The target is a DNA-binding MarR family transcriptional regulator from Actinomycetes, or possibly one domain of it.

Target sequence: MELDNAVFHLLRRALQEHTANWQAQLPRMTKPQYAVLRAVYEHPGLEQAALGQLAAIDKATLASLLLRLEQRGLLLRTVDAGDRRRRLLQLTDEGRATLEQAAPVADSVDSAMLERLHLHERDQLRQLLGKLTAPPESAPEAESPGTRH

Starting minibinder: HPPSGLSEKEYKDFIEALEVALDWFFFAFLNSYDDDDDDDEVDKKIKKIFNKKFKGVFEKYKDKMPLKELLAYLLAYYIKAYNEVQDYRRLRRQ

Co-folded model of the target and the binder:
Amino acid sequence: MELDNAVFHLLRRALQEHTANWQAQLPRMTKPQYAVLRAVYEHPGLEQAALGQLAAIDKATLASLLLRLEQRGLLLRTVDAGDRRRRLLQLTDEGRATLEQAAPVADSVDSAMLERLHLHERDQLRQLLGKLTAPPESAPEAESPGTRH
Amino acid sequence: HPPSGLSEKEYKDFIEALEVALDWFFFAFLNSYDDDDDDDEVDKKIKKIFNKKFKGVFEKYKDKMPLKELLAYLLAYYIKAYNEVQDYRRLRRQ
Repeated sequence: MELDNAVFHLLRRALQEHTANWQAQLPRMTKPQYAVLRAVYEHPGLEQAALGQLAAIDKATLASLLLRLEQRGLLLRTVDAGDRRRRLLQLTDEGRATLEQAAPVADSVDSAMLERLHLHERDQLRQLLGKLTAPPESAPEAESPGTRH
Repeated sequence: HPPSGLSEKEYKDFIEALEVALDWFFFAFLNSYDDDDDDDEVDKKIKKIFNKKFKGVFEKYKDKMPLKELLAYLLAYYIKAYNEVQDYRRLRRQ
């Protein structure tokens, strides 16, 4: 199969262009930093481990991102009153303001690339990517044959 | 303390530019990182990516402050970037 037609090569090219467009419009915030801030904004008090699962970010990468965002004063990590080993995440006032300013620009970066597609193709793409990234379908635990028809 | 030739506002802008460049350095490093890279390959990637991401800061400030002071800040941020990569690698291997 020619490289130009390989699906994952096309995805890599699309992400490279998206990153270039993102950096041009939002030079002060990387895409993963935005994703973290948005997740914490939508889920105040989110536990750090839960954020990693939600955002599909590995533990080492997430630790590095959170350290950088905390150093920039955009989020806080606090100890859970009920379990002092748990870290809860929340945006600072500056983090909330920064995200609110970035969000419409981030949406515009996405829209500018997606405008190459008709609306139904955008919905189809979202659906297909959702299927591609979903965990393999879990088979129900096998039931005895006498209980199924 | 602000470098010679920068106002307090210009100094804050300069530090923010360095921090932003460091953020984009780490983003780019993570996207190119290979668990199979040895120390020499990691060092080459750090140098290459650092030079690329901090070039803009160098070009913007080379004529706004003494070159010796600018290079001292860039060296300090190179060390910071190197240490953040090594911390990431340590966490990765756990």

Every structure and effect here comes from comparing computer predictions, and none has been measured.

In the binder's first helix, E16 forms a salt bridge with target R28, while E19 pairs with target R68 and hydrogen-bonds to its backbone. Does E16→V + E19→I bind more poorly than the starting design?

Prediction: Yes, far more poorly. The mutant cannot be placed reliably on the target. Losing both acids beside arginines may be responsible, though neither swap can be blamed individually.

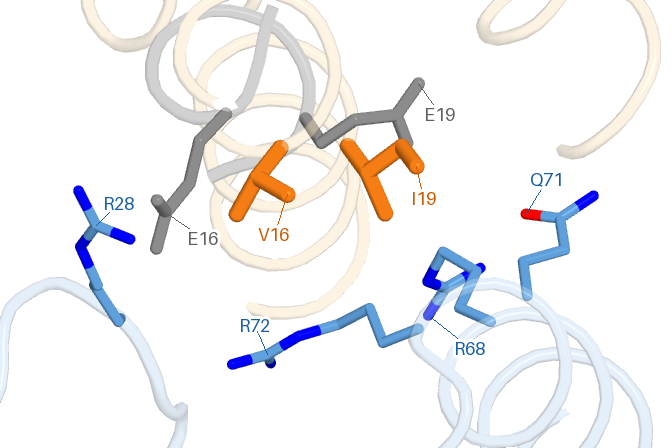
E16→V + E19→I near target R28 and R68, with old side chains in gray, new ones in orange and target residues in blue. These views use one predicted model apiece and draw its polar contacts as dashes; the text follows the consensus of the predictions, so the two can differ.

Binder F27, also in the first helix, rests against target T19, T30 and P32. How does F27→P affect recognition?

Prediction: Recognition suffers. Of those partners, proline keeps only T30, and binder contacts shift elsewhere. It probably fills less space than the ring and may distort the helix.

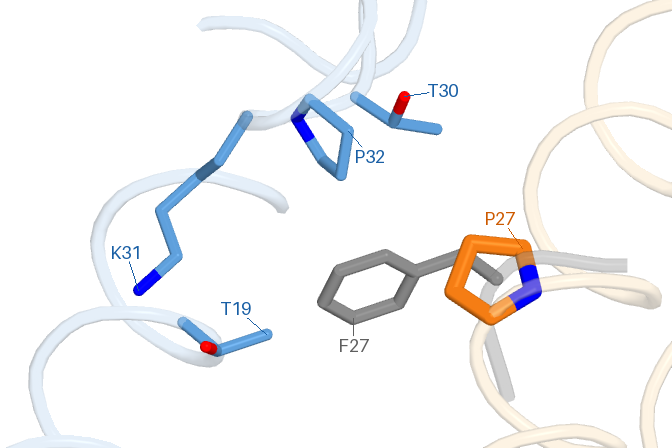
F27→P with target T19, T30, K31 and P32.

Binder D23 hydrogen-bonds to target Q33 and forms salt bridges with target R68 and R72. K80, in the binder's third helix, puts a like charge near R68. Is D23→L + K80→E an upgrade?

Prediction: No, it's a large downgrade, with no dependable binding position. Leucine cannot make aspartate's polar bonds, which may outweigh any relief of repulsion, but the swaps are not separated here.

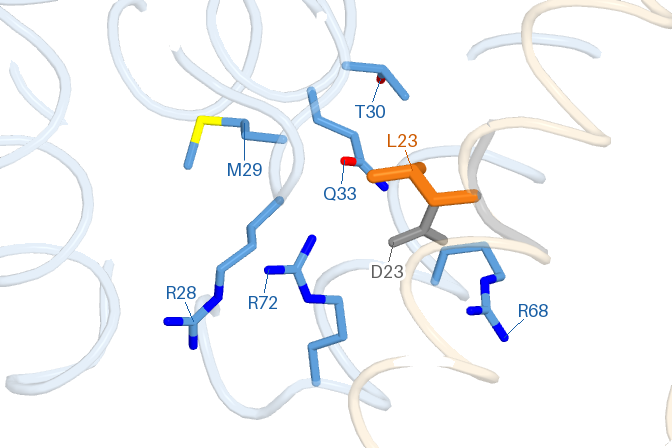
D23→L, overlaid on the earlier design's pose, near target Q33, R68 and R72.

Binder E16 pairs with target R28, and binder L91, in the third helix, touches target A60. Does E16→Q + L91→F weaken binding?

Prediction: Yes, plainly. Q16 hydrogen-bonds to R28 in place of the salt bridge, and F91 reaches target K59 as well as A60. The lost charge could explain it, although the bulkier ring may contribute.

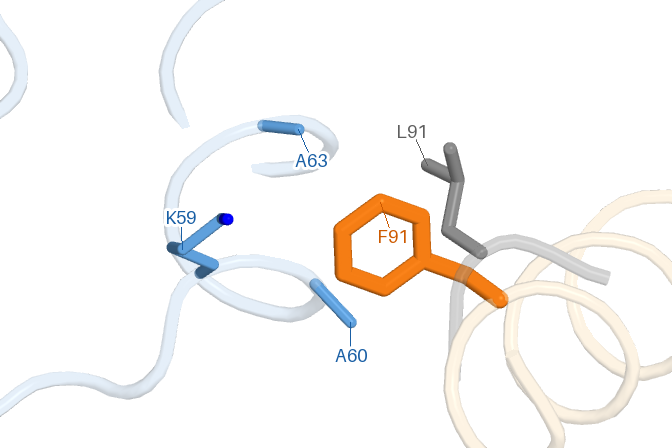
L91→F beside target K59, A60 and A63.

Binder W24, in the first helix, nestles against target W22, Q23, M29 and T30 and hydrogen-bonds to the backbone of target P27. What does W24→S do to recognition?

Prediction: Recognition suffers badly, and the binder has no convincing placement. Serine is presumably too small to cover that surface or reach the backbone partner.

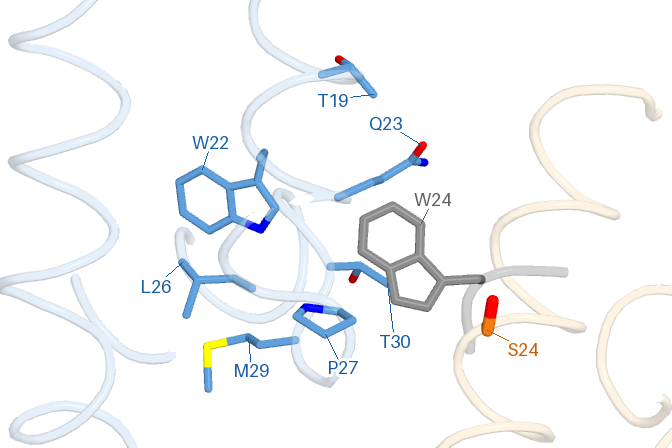
W24→S among target W22, Q23, P27, M29 and T30.

Binder L22, in the first helix, leans on target R68. Is L22→Q an improvement?

Prediction: No, it's a sideways move. Glutamine makes no consistent target contact, and binder E84 loses its salt bridge to R68. Neither interaction seems essential, and the starting design remains the current lead.

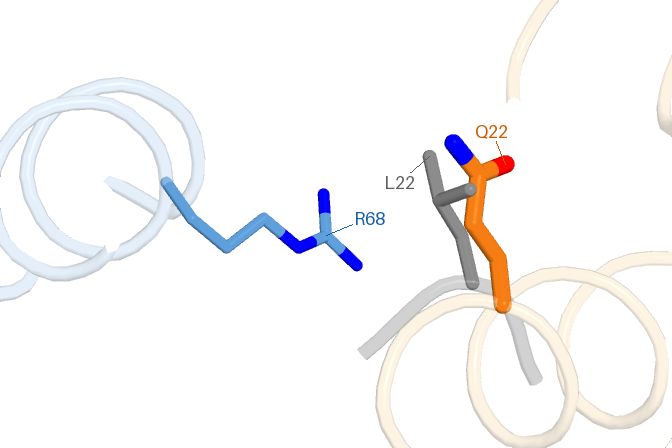
L22→Q beside target R68.

Binder E16 lies against target R28, attracted by its opposite charge. Would E16→K bind more weakly than the current lead?

Prediction: Yes, plainly. Lysine still touches R28, but now positive faces positive. This isolated swap suggests that the acid matters, consistent with both earlier mutants that removed it.

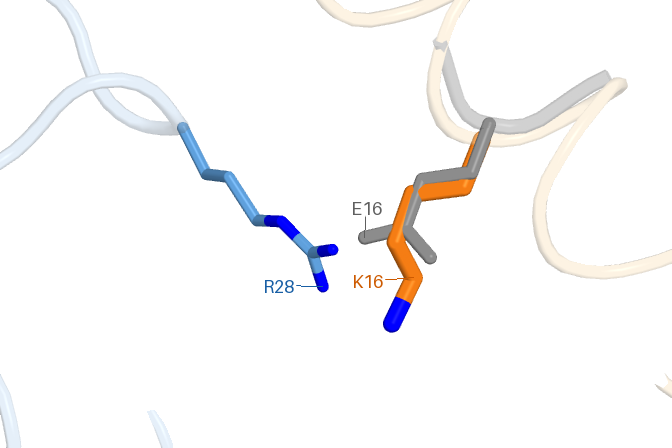
E16→K beside target R28.

Binder E19 bonds to the side chain and backbone of target R68, and neighbouring V20 touches target R28. How does recognition respond to E19→Y + V20→Q?

Prediction: It looks essentially the same. Y19 lies against R68 and Q20 against R28, while binder D23 shifts its close contact from target Q33 to R68. The aromatic ring may make up for the lost salt bridge, so an acid at 19 looks optional, at least in this pairing.

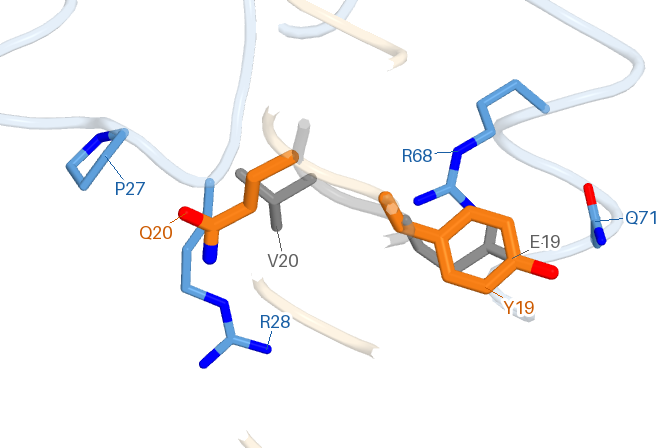
E19→Y + V20→Q near target P27, R28, R68 and Q71.

Binder K80 holds a positive charge close to target R68. Is K80→R an upgrade?

Prediction: No, it's about level. Arginine preserves the like-charge encounter, which probably explains the similar result. Binder D23 sits less snugly against target Q33, and the salt bridge from binder E84 to R68 disappears without evident cost.

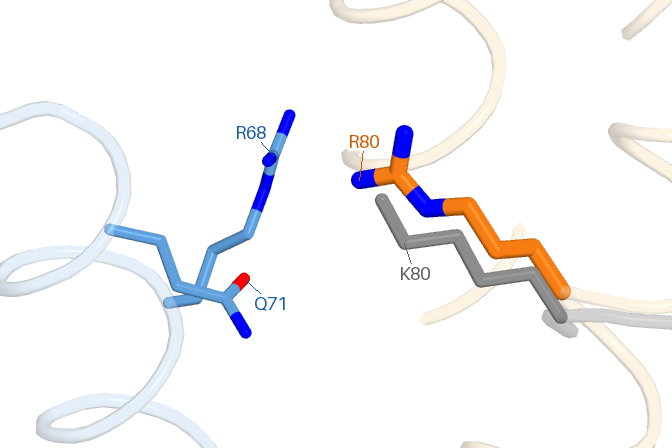
K80→R near target R68 and Q71.

In the binder's third helix, D87 has no regular partner, while Y88 rests on target A60 and T61. Does D87→F + Y88→F bind more poorly than the current lead?

Prediction: No, it binds plainly more strongly and becomes the current lead. F87 reaches target L67, and F88 keeps the tyrosine's partners. The new hydrophobic contact is a plausible cause, but removing the tyrosine hydroxyl could also help.

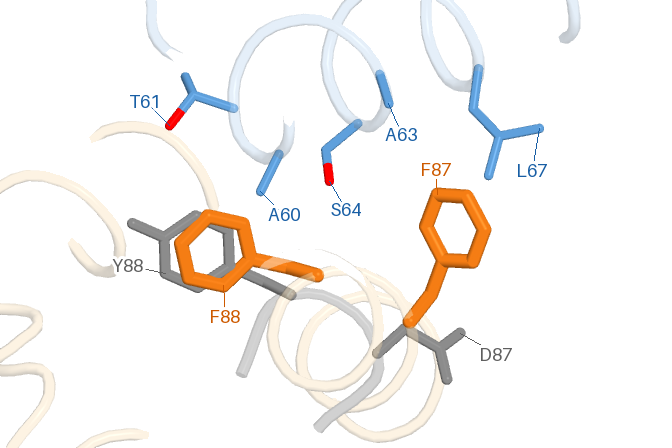
D87→F + Y88→F against target A60, T61, A63, S64 and L67.

A turn earlier in that helix, binder E84 touches target R68 and forms a salt bridge with it. What effect does E84→L have on recognition?

Prediction: Recognition improves greatly, and this swap joins the current lead. Leucine keeps the contact with R68, and binder F87 now also meets target S64. Arginine has a hydrocarbon stem beneath its charged tip, so leucine may suit that surface while extending the nonpolar patch beside F87.

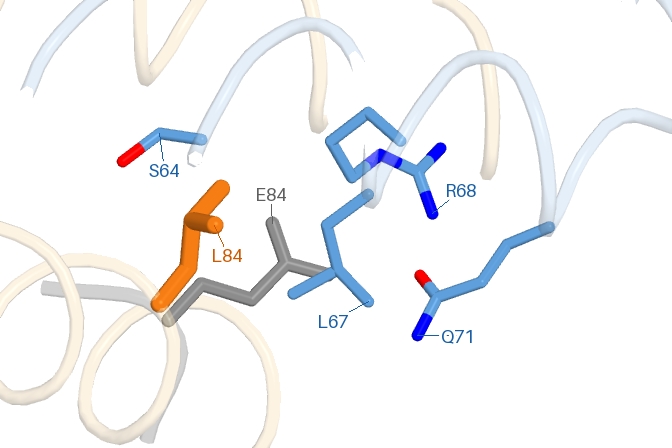
E84→L near target S64, L67, R68 and Q71.

In the current lead, binder W24 contacts target W22, Q23 and T30 and keeps its hydrogen bond to the P27 backbone. Is W24→T a step up?

Prediction: No, it's a steep step down, leaving the binding position uncertain. Like serine, threonine probably lacks the breadth and reach of the tryptophan ring.

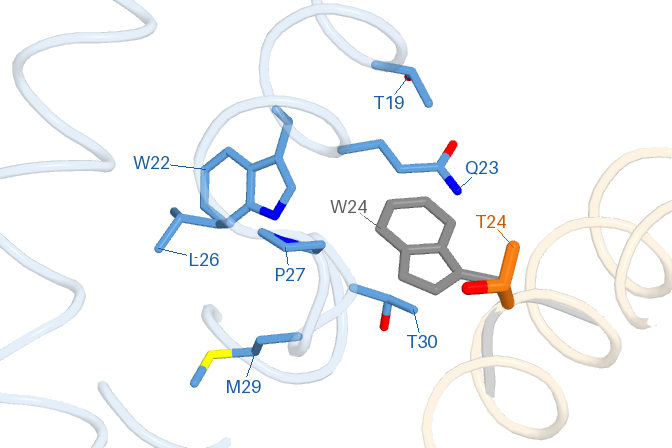
W24→T, overlaid on the earlier design's pose, among target W22, Q23, P27 and T30.

Binder D23 still links target Q33, R68 and R72. Does D23→T weaken binding?

Prediction: Yes, severely, and no reliable arrangement of the complex emerges. Threonine can hydrogen-bond but cannot balance the arginines' charge. Together with the earlier mutant carrying leucine here, this points to a need for the carboxylate.

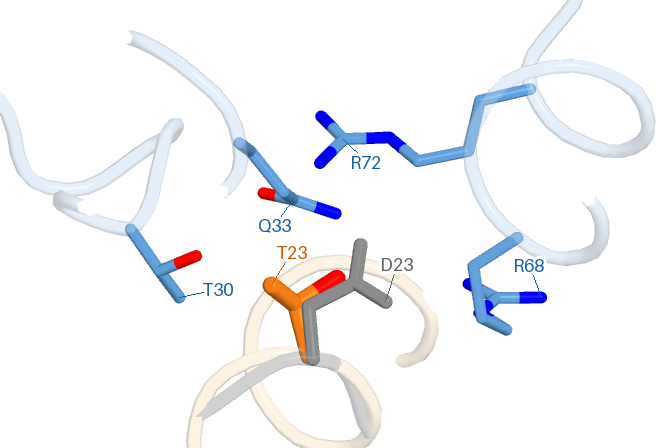
D23→T, overlaid on the earlier design's pose, near target T30, Q33, R68 and R72.

Binder L84 leans on target R68, and binder F87 spreads over target A63, S64 and L67. How does recognition fare with L84→P + F87→M?

Prediction: It suffers badly. P84 has no lasting contact, and M87 retains only L67. Binder L22 also loses R68, and binder E16 loses a salt bridge to target R72. Proline may disrupt the helix and methionine may cover too little, but their shares cannot be separated.

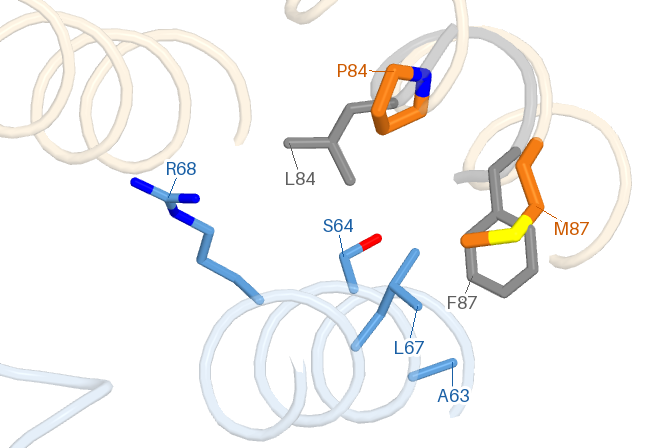
L84→P + F87→M near target A63, S64, L67 and R68.

Binder F88 sits against target A60 and T61. Is F88→G an upgrade?

Prediction: No, it's a large downgrade. Glycine only grazes target A60 and S64. Binder R92 gains a hydrogen bond to T61, while binder E19 loses its bond to the R68 backbone. Removing the ring likely leaves a gap, and glycine may loosen the helix.

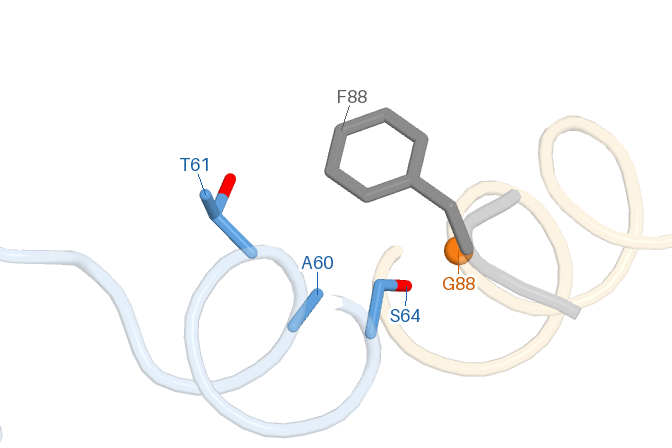
F88→G beside target A60, T61 and S64.

The best design overall carries E84→L + D87→F + Y88→F. It is predicted to bind far better than the start, with a confidently modelled interface.

Final sequence: HPPSGLSEKEYKDFIEALEVALDWFFFAFLNSYDDDDDDDEVDKKIKKIFNKKFKGVFEKYKDKMPLKELLAYLLAYYIKAYNLVQFFRRLRRQ

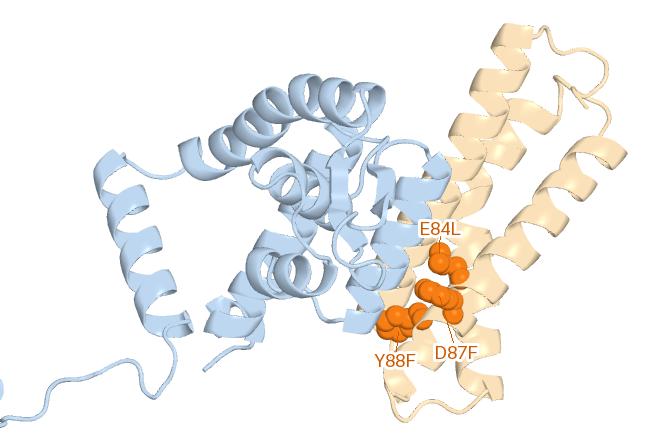
The final complex, with the target in pale blue, the binder in pale orange and side chains that differ from the start as orange spheres.

The predictions favor a binder whose first helix combines acids with large rings. Aspartate at 23 serves target Q33, R68 and R72, and glutamate at 16 serves target R28. Tryptophan at 24 covers target W22, Q23 and T30 while bonding to the P27 backbone, and phenylalanine at 27 meets target T19, T30 and P32. Binder positions 19, 20, 22 and 80 look more forgiving, within the swaps tried.

On the third helix, the predictions favor a nonpolar face: leucine at 84 against target R68, with phenylalanines at 87 and 88 along the target helix from A60 to L67. A nearby arginine does not always call for an acid, since leucine outperforms the salt bridge at 84. They disfavor removing the charge at 23, reversing it at 16, shrinking 24 to a small polar residue, stripping the ring from 88, and putting proline into the contacting helices.